Side-chain choices for a minibinder against a C2 domain-containing protein

The target is a C2 domain-containing protein from Flavobacteriales.

Target sequence: MTRLSAHVSLLALALLAWGCQGCGEGSGVPEVRIAQIEVMSIDPNYVEDPWGEEGTPDLYADFSVNDAPYFTSVVATESTLPQRIDLEGLTFQGVELDQTVVIRIFDEDDDSLDDIVGEVSFVPSELMFSEPVRHPLYGGYLQVDLLLSW

Starting binder sequence: QALTPEDAQASRRLRALAYQLLERAGTSEQDWRNVERQLREFFRENFPDASPALQAAFRDLLRKARERFEKKRAQ

Predicted structure:
């Protein structure tokens, strides 16, 4: 075993010491990725005419981490439940994993400050290594399912 | 004033922040000044090159936020 063999062994040990037992570079970094949310239910007072026309809510989601602004989604115009909202690869890692994330669901309004529909919360580290990839959150009438991705 | 998609996103972030700050604020004039200051600082820090349309949307937001603060104070 020459210096070359010892060099290869050091690289292998470094990968194992990094916690990459079967994982690649950077894949050993703990993270929670949320691909989408699905708004499953809301306060009945937001349920519009059964015909689903004018007056349907225009839902969007705002995420805060430890009360600081973090991410705000696109608007799902004329939402119908269940309503899926793409989060464009929203990720939590590092200190964020142990902090409370609050999701506020808003109904976009042209005439006044947007009204809140409801809020839910979670701590990302509690979702790590979870199966299944769908996690319901509840807050009053609001149910929001998290759709994780890996 | 039609906003670009990027300005519409910025406007939603500002409105969500305004809601959060107003929810936690007390009802004194100093509490309002703190809300306004935080909104203006956030706007300056995150949108230094804001379009005229986004600047107008922000002024409208401040007016709406003040109105909601006044309703809270009146209760």
């Amino acid at each position: 075993m020459t210096r070359l063999s010892a060099h290869v062994s050091l690289l292998a040990l470094a990968l194992l010491a990094w916690g990459c037992q079967g994982c690649g570079e950077g894949s050993g970094v703990p993270e929670v990725r949320i691909a989408q949310i699905e708004v499953m239910s809301i306060d009945p007072n937001y349920v519009e005419d059964p015909w689903g026309e004018e007056g349907t809510p225009d839902l969007y989601a705002d995420f805060s981490v430890n009360d600081a602004p973090y991410f705000t989604s696109v608007v799902a115009t004329e939402s119908t439940l269940p309503q899926r909202i793409d989060l464009e690869g929203l990720t939590f890692q590092g200190v964020e994993l142990d902090q409370t994330v609050v999701i506020r669901i808003f109904d976009e309004d042209d005439d006044s400050l947007d009204d809140i529909v409801g809020e839910v919360s979670f701590v990302p580290s509690e979702l790590m290594f979870s199966e299944p990839v769908r996690h319901p959150l509840y807050g009053g009438y609001l149910q929001v399912d998290l759709l994780l991705s890996w | 004033q039609a906003l670009t998609p990027e300005d519409a996103q910025a406007s939603r972030r500002l409105r969500a922040l305004a809601y959060q700050l107003l929810e936690r604020a007390g009802t004194s004039e100093q509490d309002w000044r703190n809300v306004e200051r935080q909104l203006r600082e956030f706007f300056r820090e995150n949108f230094p090159d804001a379009s005229p349309a986004l600047q107008a949307a922000f002024r409208d937001l401040l007016r709406k936020a003040r109105e909601r603060f006044e309703k809270k104070r009146a209760q």

All structures here are generated by a model, and the effects on binding are predicted from those interfaces rather than measured.

What happens when L61Q puts a polar amide in place of a leucine in the binder's third helix?

Prediction: The candidate ranks lower than the starting design, which remains the incumbent, or best design so far. Leucine and glutamine both only graze target L113, but binder A18 loses its packing against that residue. The leucine may help position neighbouring parts of the binder.

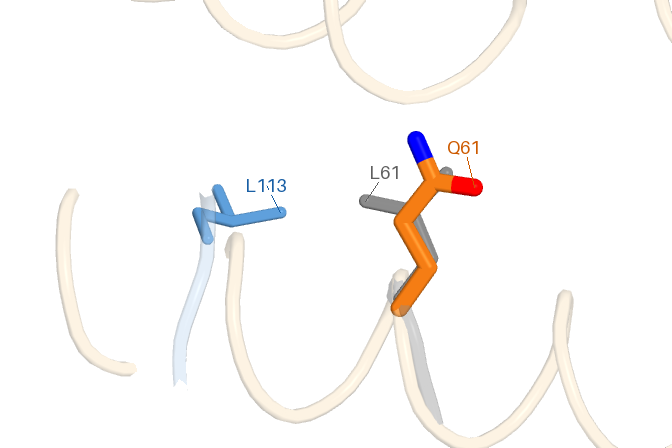
L61Q near target L113, with the old binder overlaid on the new pose, the old side chain gray, the new one orange and the target residue blue. In every panel, a dashed line is a polar contact in that particular model; some don't hold up in repeat predictions, and the text doesn't count them.

How does R24S, which shortens an arginine in the binder's first helix, affect binding?

Prediction: It is predicted to be harmless but brings no gain, so the incumbent stays. Binder R24 forms a salt bridge with target D67, whereas serine makes no lasting contact. That charge pair appears dispensable in this setting.

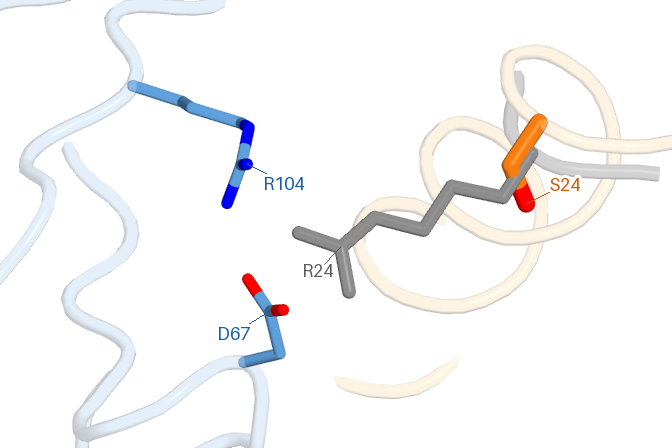
R24S beside target D67 and R104.

What about Q20R, which adds a positive charge one turn earlier on the same helix?

Prediction: The mutation is predicted to boost binding, and it is carried forward. Glutamine makes a hydrogen bond to the backbone of target D67. Arginine keeps that bond, adds a salt bridge to D67 and packs against target R104. These additions seem to outweigh the cost of lying near the positive charge of R104.

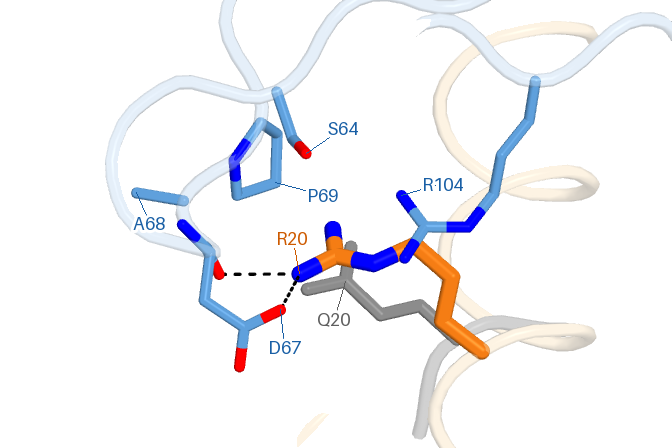
Q20R among target S64, D67, A68, P69 and R104.

With R20 in place, what does trimming the binder's first-helix leucine by L17A do?

Prediction: This candidate scores below the incumbent. The leucine's light touch on target P69 disappears, and binder A18 loses its packing on target L113. Binder R12 gains a salt bridge to target E108, and binder Y19 gains packing on target R104, so new contacts alone do not guarantee a better design.

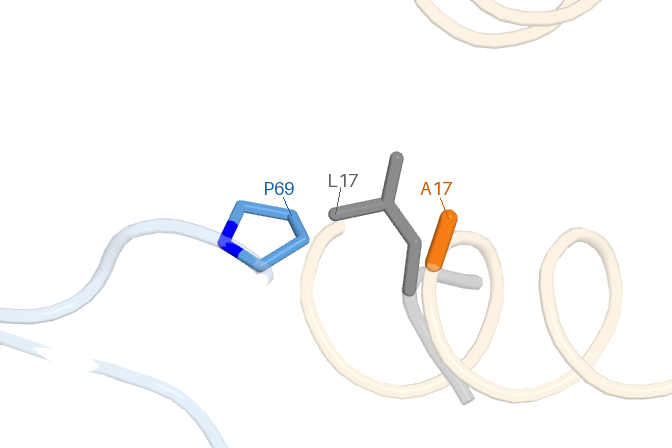
L17A next to target P69.

How does the binder fare when R20A leaves only a methyl group at position 20?

Prediction: R20A is predicted to diminish binding. Alanine gives up the hydrogen bond and salt bridge to target D67 and only brushes target R104. Binder R24 also loses its bridge to D67. Binder Y19 now packs against R104, apparently without making up the difference.

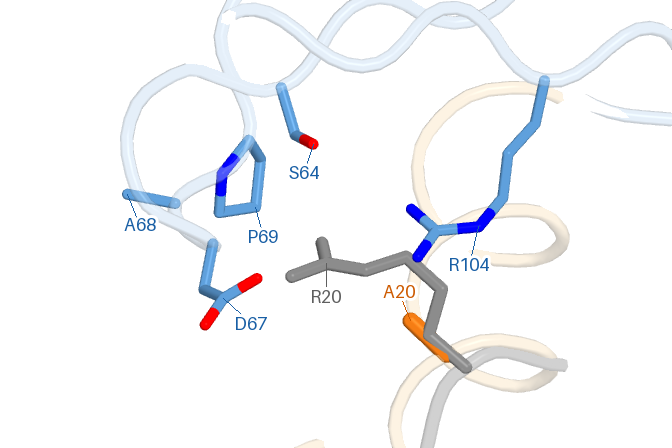
R20A with target D67, R104 and their neighbours.

What follows from R12M, which swaps a first-helix arginine for a long, uncharged side chain?

Prediction: The candidate ranks far lower than the incumbent. Binder R12 lies against target Y60, V74 and V75 and donates a hydrogen bond to the backbone of target S73. With methionine, the binder cannot be placed reliably. Methionine's inability to donate that bond is one plausible cause.

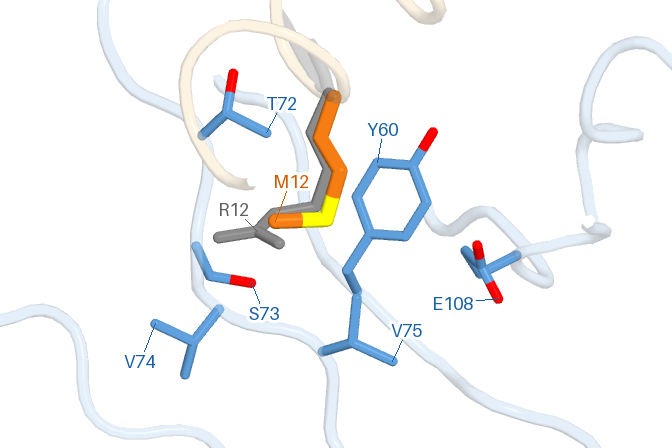
R12M with target Y60, T72, S73, V74, V75 and E108.

Does it matter if K64R exchanges one positive side chain for another in the third helix?

Prediction: The exchange is predicted to be harmful. Lysine bonds to the backbone of target D110 and rests against target S112. Arginine bonds instead to the backbone of target D111 and packs on D111 and L113, while binder A18 loses its contact with L113. This target loop seems sensitive to shape even when charge is conserved.

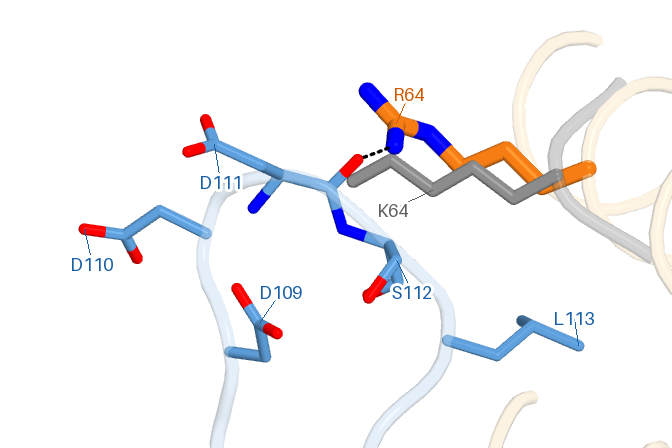
K64R beside target residues D109 through L113.

What does an aromatic ring do at binder position 20, as in R20Y?

Prediction: It scores far below the incumbent. Tyrosine forms a hydrogen bond with target D67 and packs against D67 and R104, but it cannot supply arginine's salt bridge. Binder R24 also loses its bridge to D67, and binder F42 leaves target P69. Since alanine costs less, the rigid ring probably imposes a penalty beyond the missing charge.

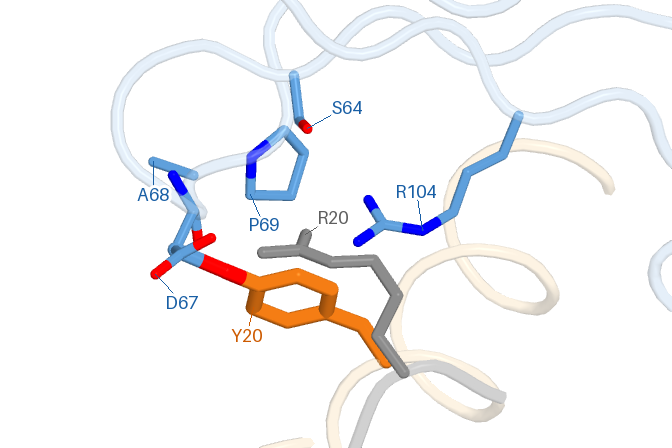
R20Y among target S64, D67, A68, P69 and R104.

How does Y19K, trading a first-helix ring for a flexible, charged chain, turn out?

Prediction: It is predicted to diminish binding greatly. Binder Y19 sits against target F106 and I116, both hydrophobic strand residues, and the lysine candidate has no dependable modelled pose. A broad ring likely covers this patch better than a slender chain ending in a charge.

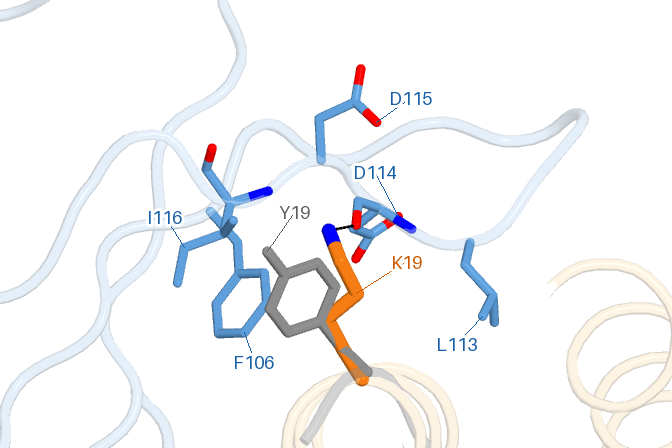
Y19K with target F106 and L113 through I116.

What happens when A16M lengthens a side chain in the middle of the binder's first helix?

Prediction: This candidate ranks far lower. Binder A16 packs against target D62 and F106, while methionine leaves the binder's placement uncertain. When an alanine already reaches the target, there may be little room for anything longer.

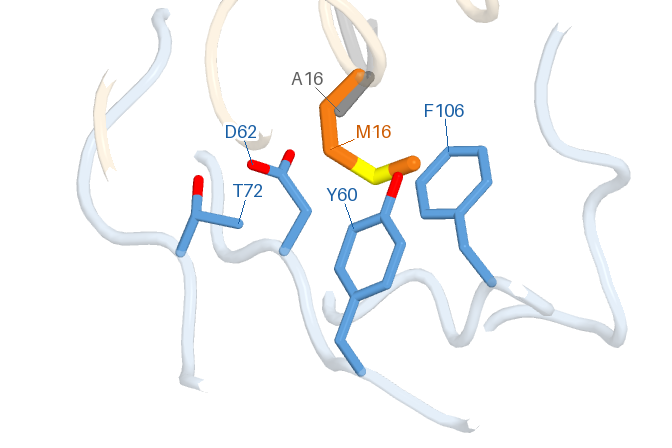
A16M overlaid on the earlier design's pose, with target Y60, D62, T72 and F106.

How does R20H, with a smaller ring than tyrosine, compare with the incumbent?

Prediction: The mutation is predicted to be very harmful. Histidine forms a hydrogen bond with target R104 but loses arginine's links to target D67. A salt bridge appears between binder R12 and target E108 without rescuing the result. Like tyrosine, this mostly neutral ring seems a poor substitute for a long, flexible cation.

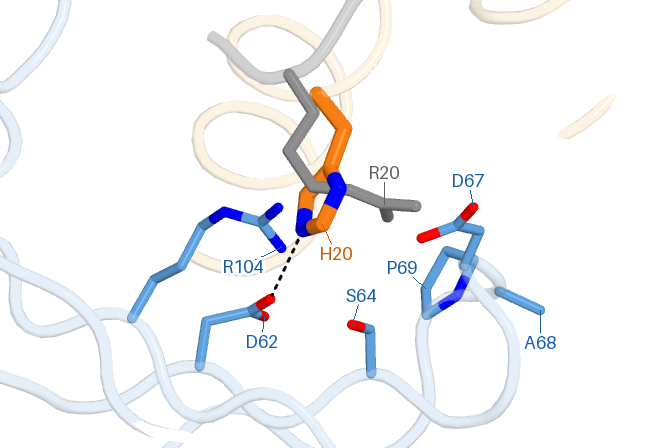
R20H with target D62, D67, R104 and nearby residues.

What is the effect of reversing a first-helix charge with R15E?

Prediction: The candidate scores below the incumbent. Binder R15 forms salt bridges with target E108 and D114. Glutamate still packs on D114 and is modelled with a hydrogen bond to its backbone, but it brings like charges together. Binder K64 loses its bond to target D110, while binder Y19 gains packing on target R104. Replacing attraction with repulsion is the likely cost.

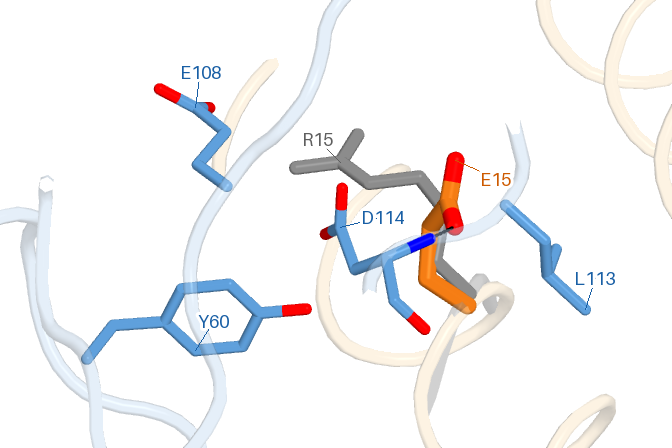
R15E near target Y60, E108, L113 and D114.

What if A16F places an aromatic side chain near target F106?

Prediction: Binding is predicted to diminish sharply. Alanine's fit against target D62 and F106 gives way to a complex that cannot be modelled with confidence. Aromatic rings often pair well, but this site probably lacks the space.

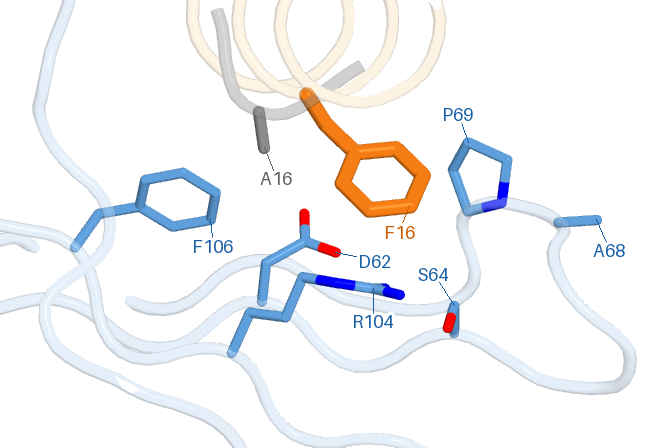
A16F with target D62, P69, R104, F106 and their neighbours.

And what if A16R places a positive charge near target D62?

Prediction: It scores far below the incumbent. No trustworthy pose emerges to show a salt bridge replacing alanine's packing on target D62 and F106. Methionine, phenylalanine and arginine differ in chemistry but are all much larger than alanine, which points to size as the shared problem.

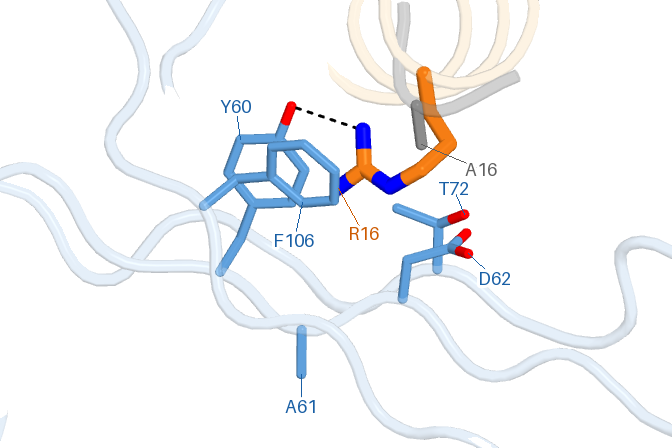
A16R with target Y60, A61, D62, T72 and F106.

What comes of F47Y, which adds a hydroxyl group in a binder loop?

Prediction: F47Y is predicted to be helpful, and it joins Q20R in the incumbent. Neither ring makes a persistent contact with the target, so the contacts do not explain the gain.

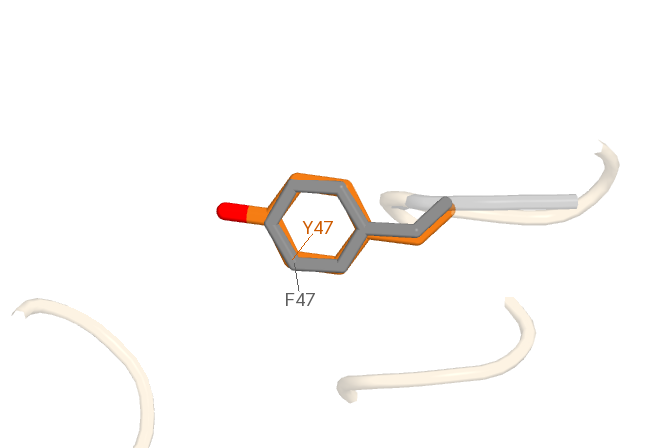
F47Y, with no target residue close enough to be drawn.

How does removing a first-helix side chain altogether, through R13G, play out?

Prediction: The candidate ranks higher and becomes the incumbent. Arginine only skims target P69 and T72, and glycine only skims target D62 and T72. Glycine usually destabilizes helices, but shedding a bulky, little-used side chain may let this helix settle against the target. Such faint contacts leave the reason uncertain.

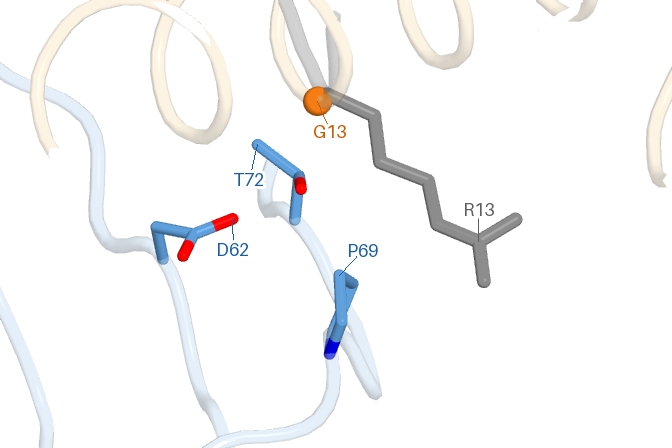
R13G near target D62, P69 and T72.

What does R68K, a shorter positive side chain in the third helix, change?

Prediction: It ranks about level with the incumbent and is not carried forward. Binder R68 packs on target L113, bonds to its backbone and forms a salt bridge with target D115. Lysine retains only the packing. Binder Y19 gains contact with D115, which may offset the losses.

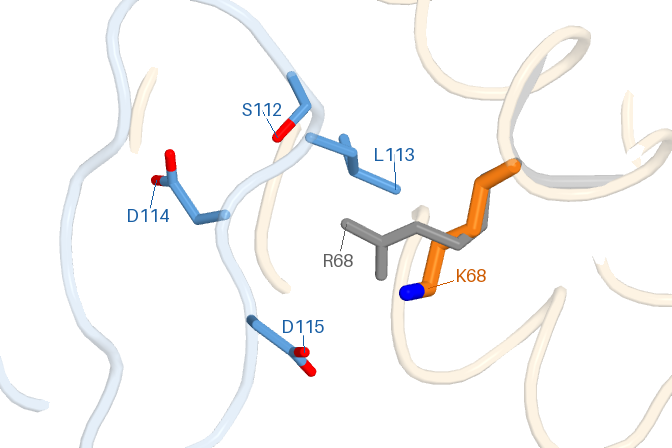
R68K beside target S112, L113, D114 and D115.

The best design overall combines Q20R, F47Y and R13G. It ranks far higher than the start, and its interface is predicted with confidence.

Final binder sequence: QALTPEDAQASRGLRALAYRLLERAGTSEQDWRNVERQLREFFRENYPDASPALQAAFRDLLRKARERFEKKRAQ

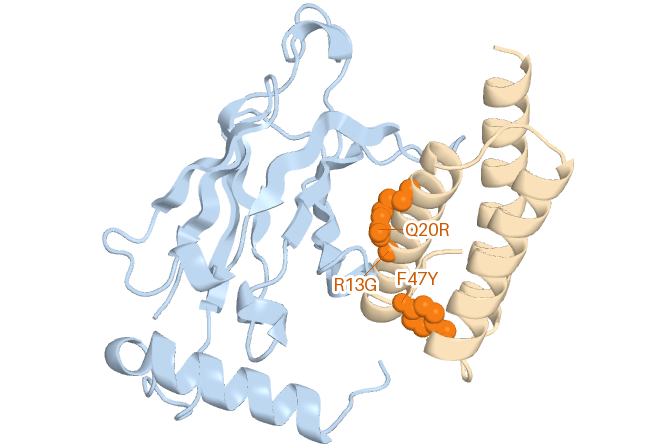
The whole final complex, with the target pale blue, the binder pale orange and the side chains that differ from the start as orange spheres.

The predictions favor a binder whose first helix carries most of the interface. On that helix, they favor arginine at 12 to lie along target Y60, V74 and V75 and bond to the S73 backbone, a small alanine at 16 against target D62 and F106, and tyrosine at 19 over target F106 and I116. Arginines at binder positions 15 and 20 suit the target's acidic loops, the former pairing with E108 and D114 and the latter with D67.

In supporting roles on the binder, the predictions prefer lysine at 64 for the backbone of target D110, leucines at 17 and 61, glycine at 13 and tyrosine at 47, while tolerating serine at 24 or lysine at 68. They disfavor a negative charge at binder position 15 and alanine at 20, and they weigh most heavily against bulk at 16, methionine at 12, lysine at 19, and tyrosine or histidine at 20.